Side-chain swaps in a minibinder against an OspG kinase domain

The target was the kinase domain of an OspG kinase domain-containing protein from an unclassified Symbiopectobacterium.

Target sequence: MDTITLMKPDFPEHKVDFNVGKLIGEGTNGEVFIDADDNAYLIKIYLENEGESVAEVAKHEAEVFRRYYGEDAAMHLVDEEGVSYVRMYKIPGETLSSLPPGSLPNNAEEKFVDMFERLNKLGIMHNDLHSENVLWDSRSQSFFPIDINNIKEKFFNSDINEKIAINNYDQRNWASVLQCIAQKKSAITS

Starting minibinder sequence: MSDDEDSDELKKMLKKRFKKRLKEEGYDDKLDEAMEILDEAMDDFDDDDDDDDDDDDFIEKLAKEILEKFDDEISFILLGVIQKPRLKLAVER

Here is the predicted structure of the unmutated complex.
């Protein structure tokens, strides 16, 4: 169990200690740990990346996460050395890719379209949707997106040919995940 | 013949959804102009003599027309509208 001292970039005099728990996941952007003192939260540490500001990446991810999950859902933080973190809600559910056959209800596709509609109305074009970053929560009977880091303003800054390509890619991603959902509704191997 | 009636149903559904979404987003003052552009685009694609009458191809061509004819904010709204019927058609078939 490691203790890290974090602060908001705008309020460096207000320092808070966090105890970092179990490693939950890792990727190109960094590593994700559970908050040992409050398992409702995760803490993501952002690794140094040449050619891109790590602080801007972390800030952007927190902003998009808050747009979907609410103002209290995520916070961009830094340590005394300037390393960036995001403390965020642990979103309930299991990845779509990990669901056993027959685990989804008959109206699962409708629930998935509801998720699309909410993302769209919030100005979020996921742009990297796949079965490993969509969660199904059986308690709420809902799909939840994770790894949401693209918004309409980035899309608008693209030229027309790139906009067409991004839109086509996004539409194909949605269709592909919908096919995965249909497969997870299929007959149970018992 | 029967395919023409199915195409008309898709167009009617899209028109309803475009209108509803544009009103929800506060574009009442641009509604008539927007719908005229969309009607012309949908009619042009329906009259195309190409071999391929796939609904997915129609939606992709419409998406391109939307991106070319509308400003960024309206384009994003309209693209969201056409994606929902595409997903719903895949579910029902």
């Amino acid at each position: 169990m490691d203790t890290i001292t974090l602060m908001k970039p705008d309020f460096p005099e207000h320092k808070v200690d966090f105890n970092v728990g179990k490693l939950i996941g890792e990727g190109t952007n960094g590593e994700v740990f559970i908050d040992a003192d409050d398992n409702a939260y995760l803490i993501k540490i952002y690794l140094e990346n040449e050619g891109e500001s790590v602080a801007e990446v972390a800030k952007h991810e927190a902003e998009v996460f808050r747009r979907y999950y609410g103002e209290d859902a995520a916070m961009h933080l830094v340590d005394e050395e300037g390393v960036s973190y995001v403390r965020m809600y642990k979103i309930p559910g299991e990845t779509l890719s990990s669901l056993p056959p027959g685990s989804l209800p008959n109206n699962a596709e409708e629930k998935f379209v509801d998720m699309f509609e909410r993302l769209n109305k919030l100005g979020i074009m996921h742009n990297d949707l796949h079965s490993e970053n969509v969660l199904w929560d059986s308690r709420s009977q809902s799909f939840f997106p994770i790894d949401i880091n693209n918004i309409k303003e980035k899309f608008f800054n693209s030229d027309i040919n790139e906009k067409i390509a991004i839109n086509n890619y996004d539409q194909r991603n949605w269709a592909s995940v919908l096919q995965c959902i249909a497969q997870k509704k299929s007959a149970i191997t018992s | 013949m029967s395919d023409d009636e199915d195409s008309d149903e898709l167009k009617k559904m899209l028109k309803k959804r475009f209108k509803k979404r544009l009103k929800e987003e506060g574009y009442d003052d641009k509604l008539d102009e927007a719908m005229e552009i969309l009607d012309e685009a949908m009619d042009d694609f329906d009259d195309d003599d190409d071999d391929d009458d796939d609904d997915d191809d129609f939606i992709e061509k419409l998406a391109k027309e939307i991106l070319e004819k509308f400003d960024d904010e309206i384009s994003f709204i309209l693209l969201g509208v056409i994606q929902k019927p595409r997903l719903k058609l895949a579910v029902e078939r």

All structures and binding outcomes here were predicted by computation, and none was measured experimentally.

1. The first candidate combined E24V in binder helix 1 with L79Y in helix 4. E24 had grazed target K121, while L79 lay against target F155 and N167. Predicted engagement of the target waned sharply, and the starting design remained the reference, the best design so far. V24 made no lasting contact, and Y79 left F155 for M125 while hydrogen-bonding to N167. The hydroxyl may have drawn the ring away from a useful nonpolar contact, though either swap could have been responsible.

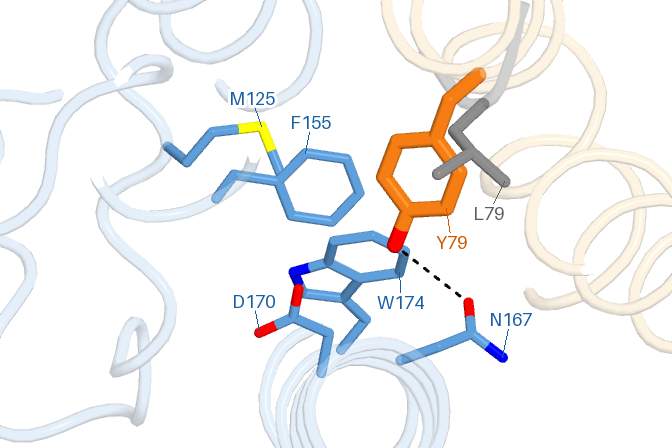
L79Y near target M125, F155 and N167, with the old side chain gray, the new one orange and target residues blue. Dashes in these pictures mark polar contacts in a single prediction; some don't hold up in repeat predictions, and the text doesn't count them.

2. E68D shortened a helix 3 residue that brushed target I160. It came with F76L in helix 4, where the ring nestled among target N120, G123, M125, K152 and F156. Predicted affinity stood far below that of the reference, and the binder could not be placed reliably. Leucine probably filled this broad site less well than a flat ring, although E68D may have contributed.

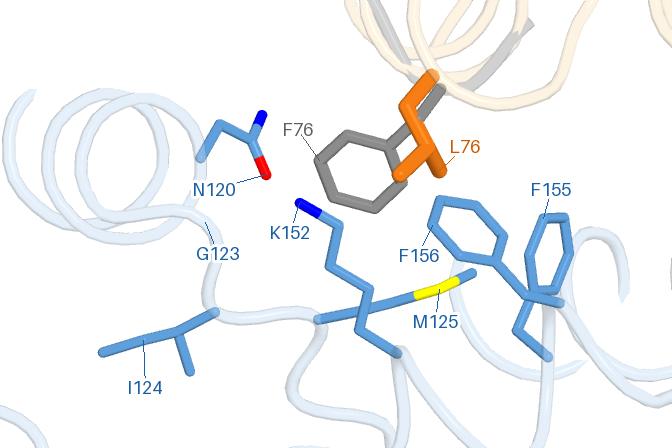
F76L with target N120, G123, M125, K152 and F156.

3. E73D and L87M both lay in helix 4. E73 had formed a salt bridge with target K152 and touched F156, while L87 met target V113 and L178. Benchmarked against the reference, the candidate ranked about equally for predicted binding and was not kept. The shorter D73 lost the bridge, whereas M87 added contacts with target F116 and W174. A loss and a gain may have cancelled, or neither mattered much.

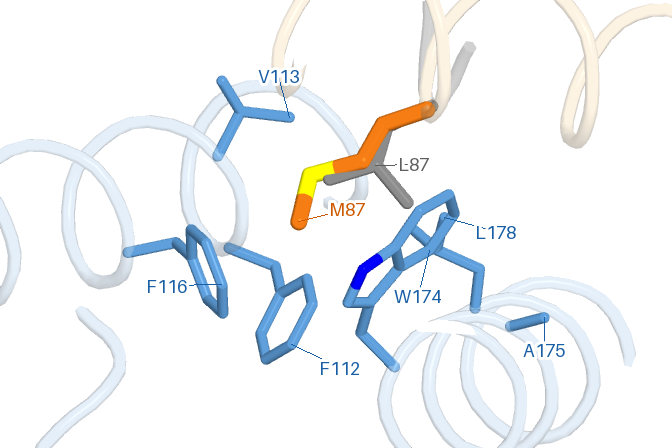
L87M with target V113, F116, W174 and L178.

4. F76M alone replaced the ring seated between target N120, G123, M125, K152 and F156. Modelled engagement fell steeply, leaving no trustworthy binding geometry. Methionine is hydrophobic but slender and flexible, so this site appeared to need the breadth and rigidity of phenylalanine as well as its nonpolar character.

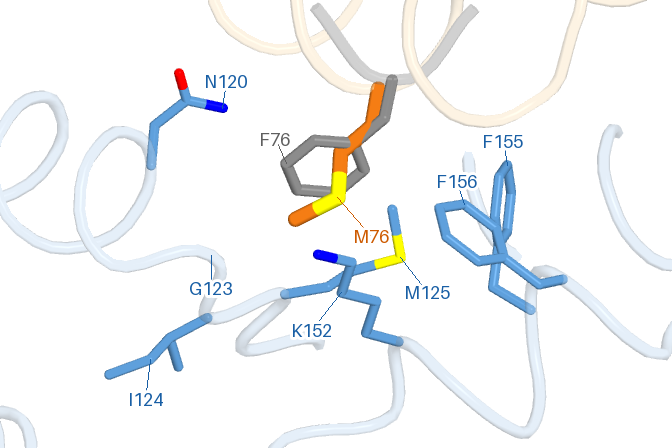
F76M with target N120, G123, M125, K152 and F156.

5. K64L changed a helix 3 residue resting on target I164, and L79A trimmed the side chain that met target F155 and N167. Expected affinity lay far below that of the reference, with no dependable model of the complex. Alanine plausibly left a gap in the interface, but its effect could not be separated from that of K64L.

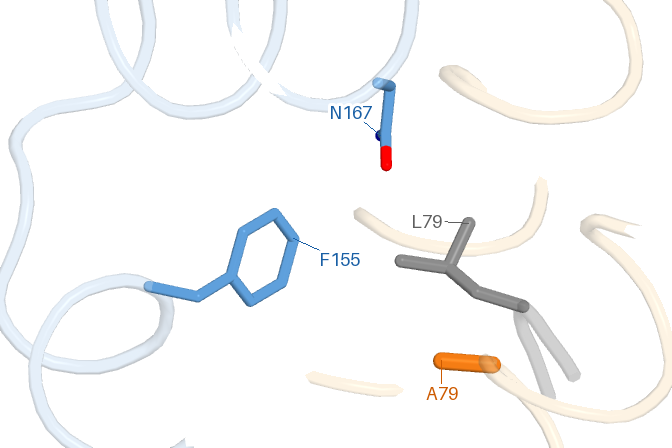
L79A with target F155 and N167.

6. G80S added a small side chain where helix 4 passed close to target F116 and N120. The candidate ranked lower than the reference for predicted binding. S80 made only a glancing contact with N120, and binder R21 lost its hydrogen bond to that residue. Even serine seemed to crowd a spot that glycine left open.

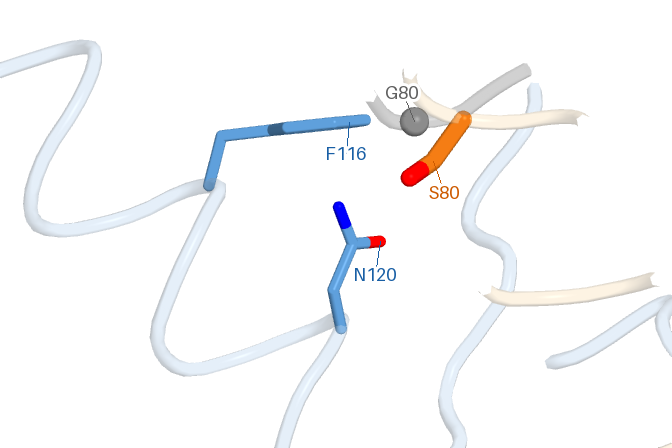
G80S with target F116 and N120.

7. D72W replaced a helix 4 aspartate that touched target F156 and formed a salt bridge with target K163. Predicted engagement weakened greatly. W72 lay against target K152 and F156, but the bridge was gone and binder E73 no longer met F156. The added nonpolar surface apparently did not repay the lost charge pair and the disturbance to its neighbor.

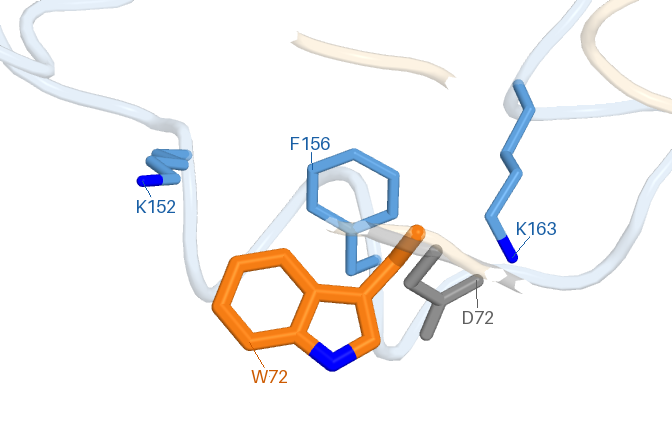
D72W with target K152, F156 and K163.

8. G80E, beside target F116 and N120, was paired with A90T at a helix 4 position with no persistent target contact. Computed affinity stood below that of the reference. T90 also stayed clear of the target. E80 hydrogen-bonded to N120, but binder R21 again lost its own bond there. The parallel with G80S suggested that a side chain at position 80 interfered with R21.

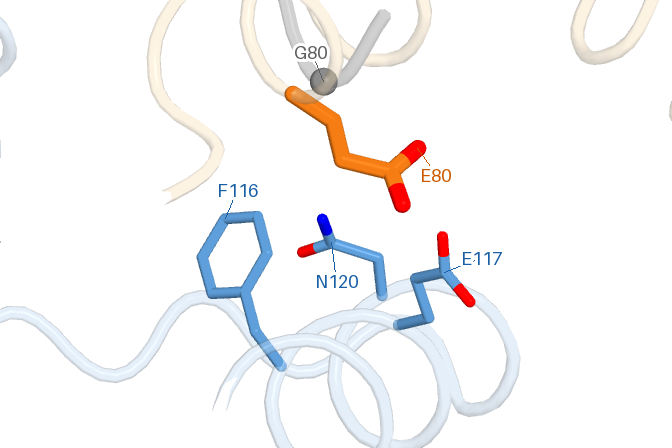
G80E with target F116, E117 and N120.

9. R21I and E24L made two helix 1 positions nonpolar. R21 had hydrogen-bonded to target N120 and leaned on K121, which E24 also skimmed. Against the reference, the candidate ranked far lower for predicted binding, and its placement was uncertain. Neither new side chain could form a hydrogen bond or charge pair, which probably suited this polar patch poorly.

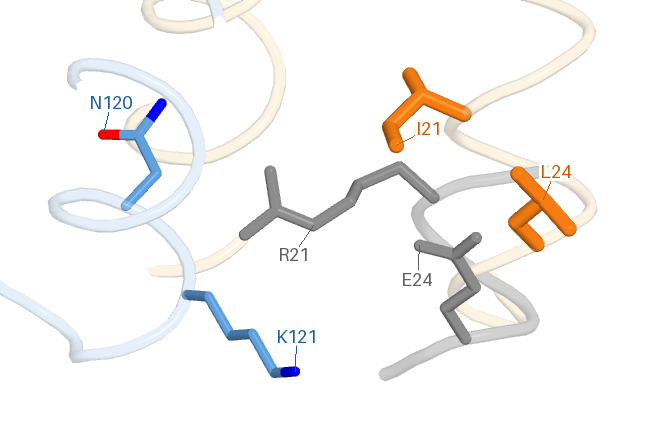
R21I and E24L with target N120 and K121.

10. L79F enlarged the residue against target F155 and N167, while L87A shortened the one against target V113 and L178. Predicted engagement intensified, and this candidate became the reference, carrying both swaps forward. F79 kept the same partners, while A87 only skimmed its own. Binder R17 gained a salt bridge with target E117, and the F76 backbone gained a hydrogen bond to target N120. A larger ring and less bulk farther along may have let helix 4 settle better, but neither swap was tested alone.

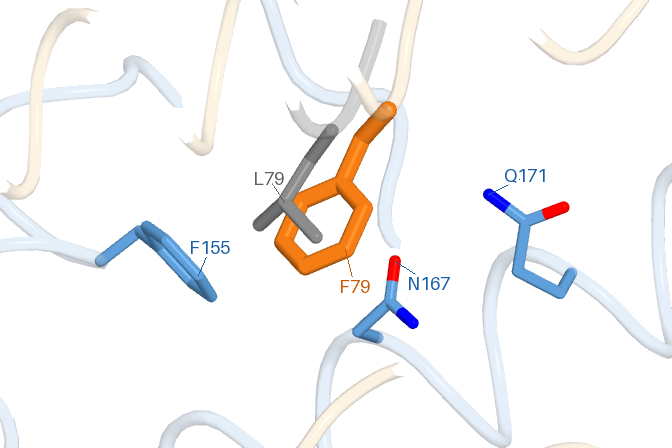
L79F with target F155, N167 and Q171.

11. E73W replaced the glutamate that paired with target K152 and touched F156. R86S, also in helix 4, replaced an arginine hydrogen-bonded to target Q171. Predicted affinity fell far below that of the reference, and no convincing binding mode emerged. Since the candidate with D73 had tolerated losing the same salt bridge, the bulk of tryptophan or the loss of R86 seemed the likelier cause.

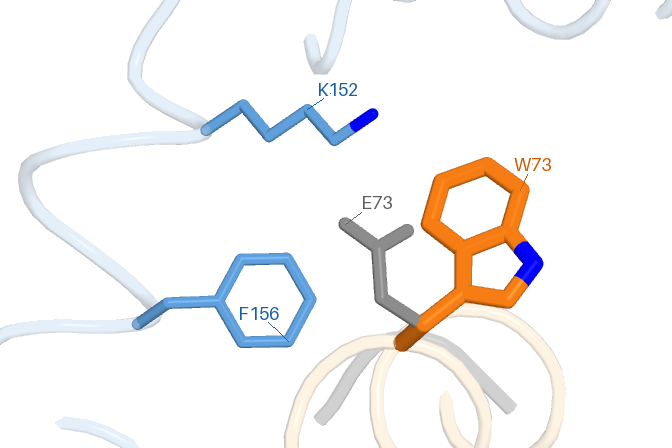
E73W with target K152 and F156.

12. R21Q shortened the binder's hydrogen-bond donor to target N120, and G80P replaced the glycine lying near target F116, E117 and N120. The candidate ranked far below the reference for modelled binding and had no reliable placement. Proline could have both crowded the site and distorted helix 4, while glutamine lacked the reach and charge of arginine.

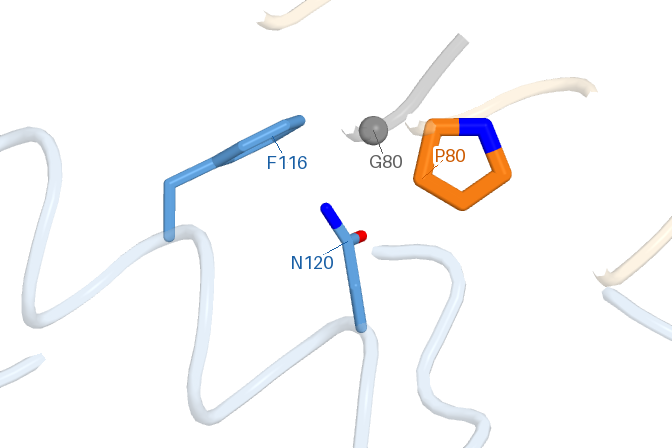
G80P with target F116 and N120.

13. R21Q was next combined with G80N, again changing two binder residues that approached target N120. Predicted engagement dropped sharply, and the arrangement of the complex was unresolved. Proline was therefore not required for such a loss. Crowding at position 80 remained plausible, but the shared R21Q swap could also have explained both results.

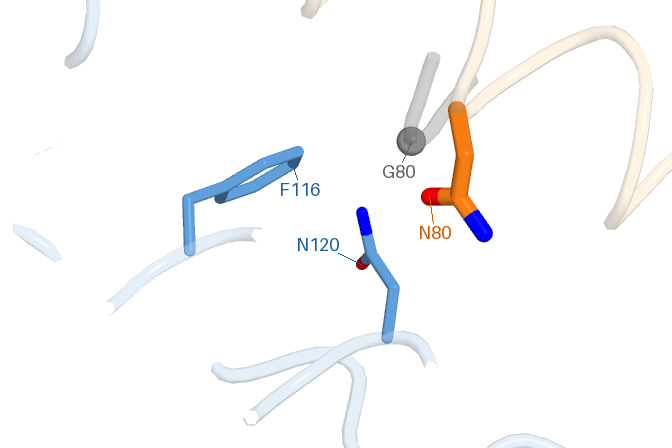
G80N with target F116 and N120.

14. D56H changed a helix 3 aspartate that, in the current reference, formed a salt bridge with target R172. Computed affinity stood far below that of the reference. H56 only brushed target N168 and R172. Binder L67 also lost contact with target F155, and binder Q83 lost a hydrogen bond to target Q171. The negative charge may have helped hold this arrangement of the helices in place.

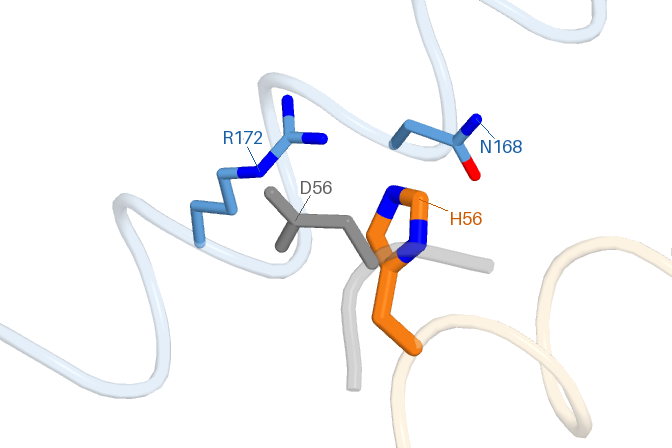
D56H with target N168 and R172.

15. R21H and F76M altered the arginine bonded to target N120 and the ring set among target N120, G123, M125, K152 and F156. Compared with the reference, the candidate ranked far lower for predicted binding and could not be positioned with confidence. F76M alone had done the same in the starting design, so the result said little about histidine at position 21.

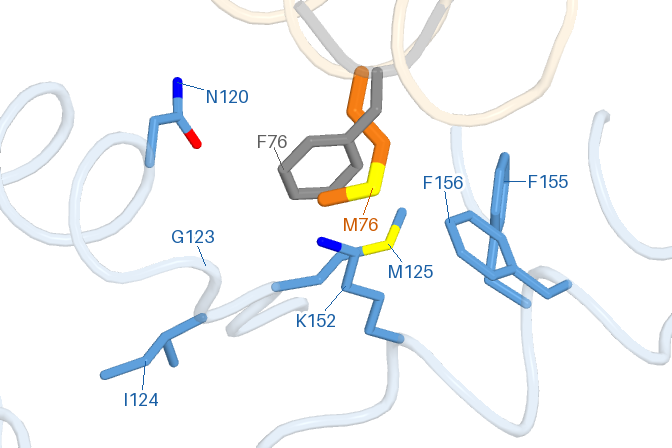
F76M with target N120, G123, M125, K152 and F156.

16. D72W replaced the aspartate next to target F156 and K163, and F79Y added a hydroxyl to the ring against target F155 and N167. Modelled engagement waned markedly. W72 met target K152 and F156, and the salt bridges of both D72 and binder E73 disappeared. Y79 turned toward target F116 and hydrogen-bonded to D170, leaving F155 as it had in the first candidate. The earlier result with D72W alone could account for the decline, so the cost of the hydroxyl stayed uncertain.

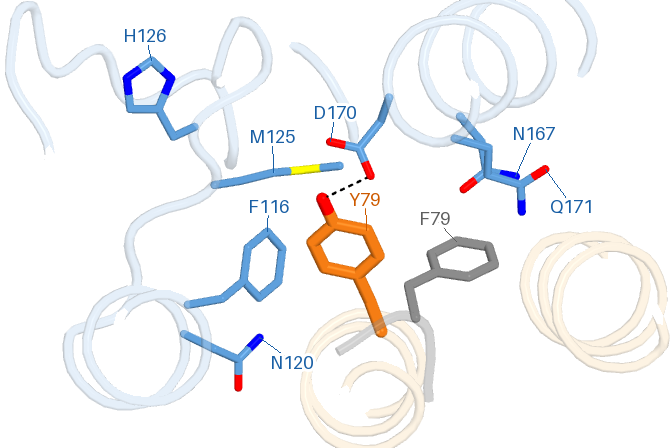
F79Y with target F116, M125, N167 and D170.

17. K84F changed a helix 4 lysine that touched target V113 and, in the current reference, lacked its original salt bridge with target E117. Predicted affinity rose above that of the reference, and the swap was carried forward. F84 still met V113. The F79 backbone gained a hydrogen bond to target Q171, while binder R86 lost one. A nonpolar ring probably suited the valine better than lysine had, although the contacts did not fully explain the gain.

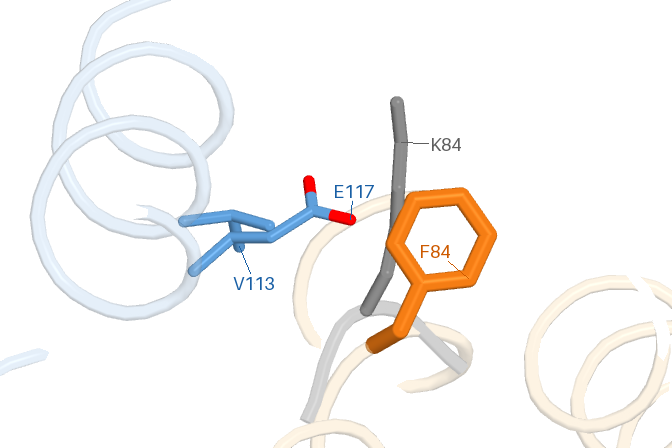
K84F with target V113 and E117.

18. A63L and L67Y enlarged two helix 3 residues. A63 had lightly touched target I164, N167 and N168, while L67 rested on target F155, I160, K163 and I164. Benchmarked against the reference, the candidate ranked higher for predicted binding, and both swaps were kept. L63 settled against I164 and N167, and Y67 retained F155, K163 and I164 while hydrogen-bonding to N167. The binder shifted, gaining a hydrogen bond from its E60 to target N168 and losing the bridge from its D56 to target R172. Together the larger side chains probably covered this target helix more fully.

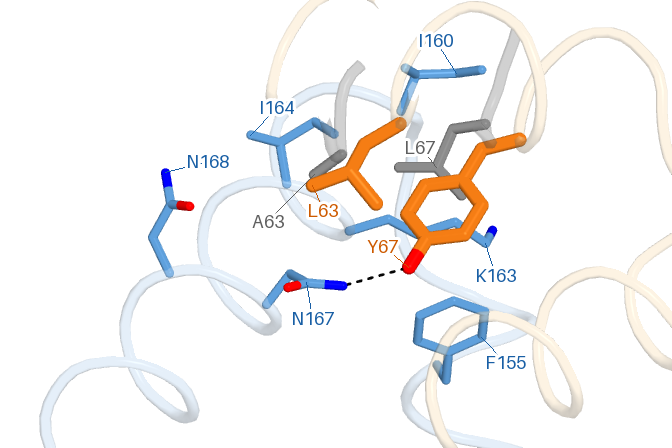
A63L and L67Y with target F155, I160, K163, I164, N167 and N168.

That candidate was the best overall, carrying A63L, L67Y, L79F, K84F and L87A. It ranked far above the starting design for predicted binding, and its interface was modelled with confidence.

Final minibinder sequence: MSDDEDSDELKKMLKKRFKKRLKEEGYDDKLDEAMEILDEAMDDFDDDDDDDDDDDDFIEKLLKEIYEKFDDEISFILFGVIQFPRAKLAVER

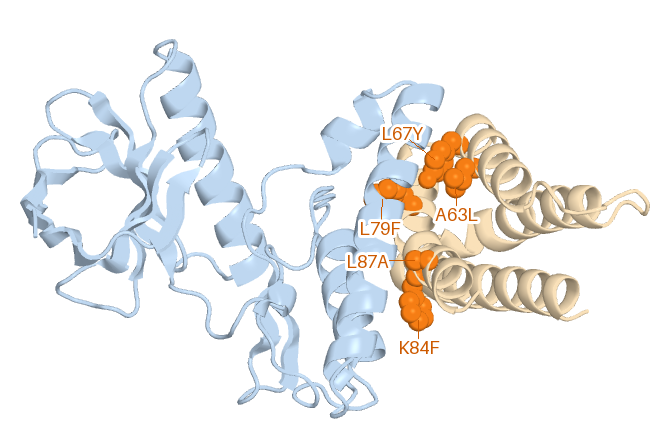
The final complex, with the target pale blue, the binder pale orange and side chains that differ from the start as orange spheres.

For this target, the predictions favored aromatic side chains along binder helix 4. Phenylalanine at 76 filled the site around target G123, M125 and F156. In the final model, F79 lay against target M125, F155 and I166, and F84 against target V113, W174 and L178. Small residues were favored between and beyond these rings: glycine at 80 and, in combination with F79, alanine at 87. On helix 3, the favored pair was leucine at 63 and tyrosine at 67, which covered target I164 and supplied a hydrogen bond to N167.

The favored design kept polar residues around this core. Binder D72 paired with target K163, R17 with target E117, and R21 hydrogen-bonded to target N120. The bridge from binder E73 to target K152 seemed more dispensable. Aspartate was preferred over histidine at 56, although its bridge did not survive the final shift.

The predictions argued most directly against methionine at 76, tryptophan at 72 and adding a side chain at 80. Candidates that replaced R21, or placed tyrosine or alanine at 79, also fared poorly, but each carried a second swap, so those cautions were less certain.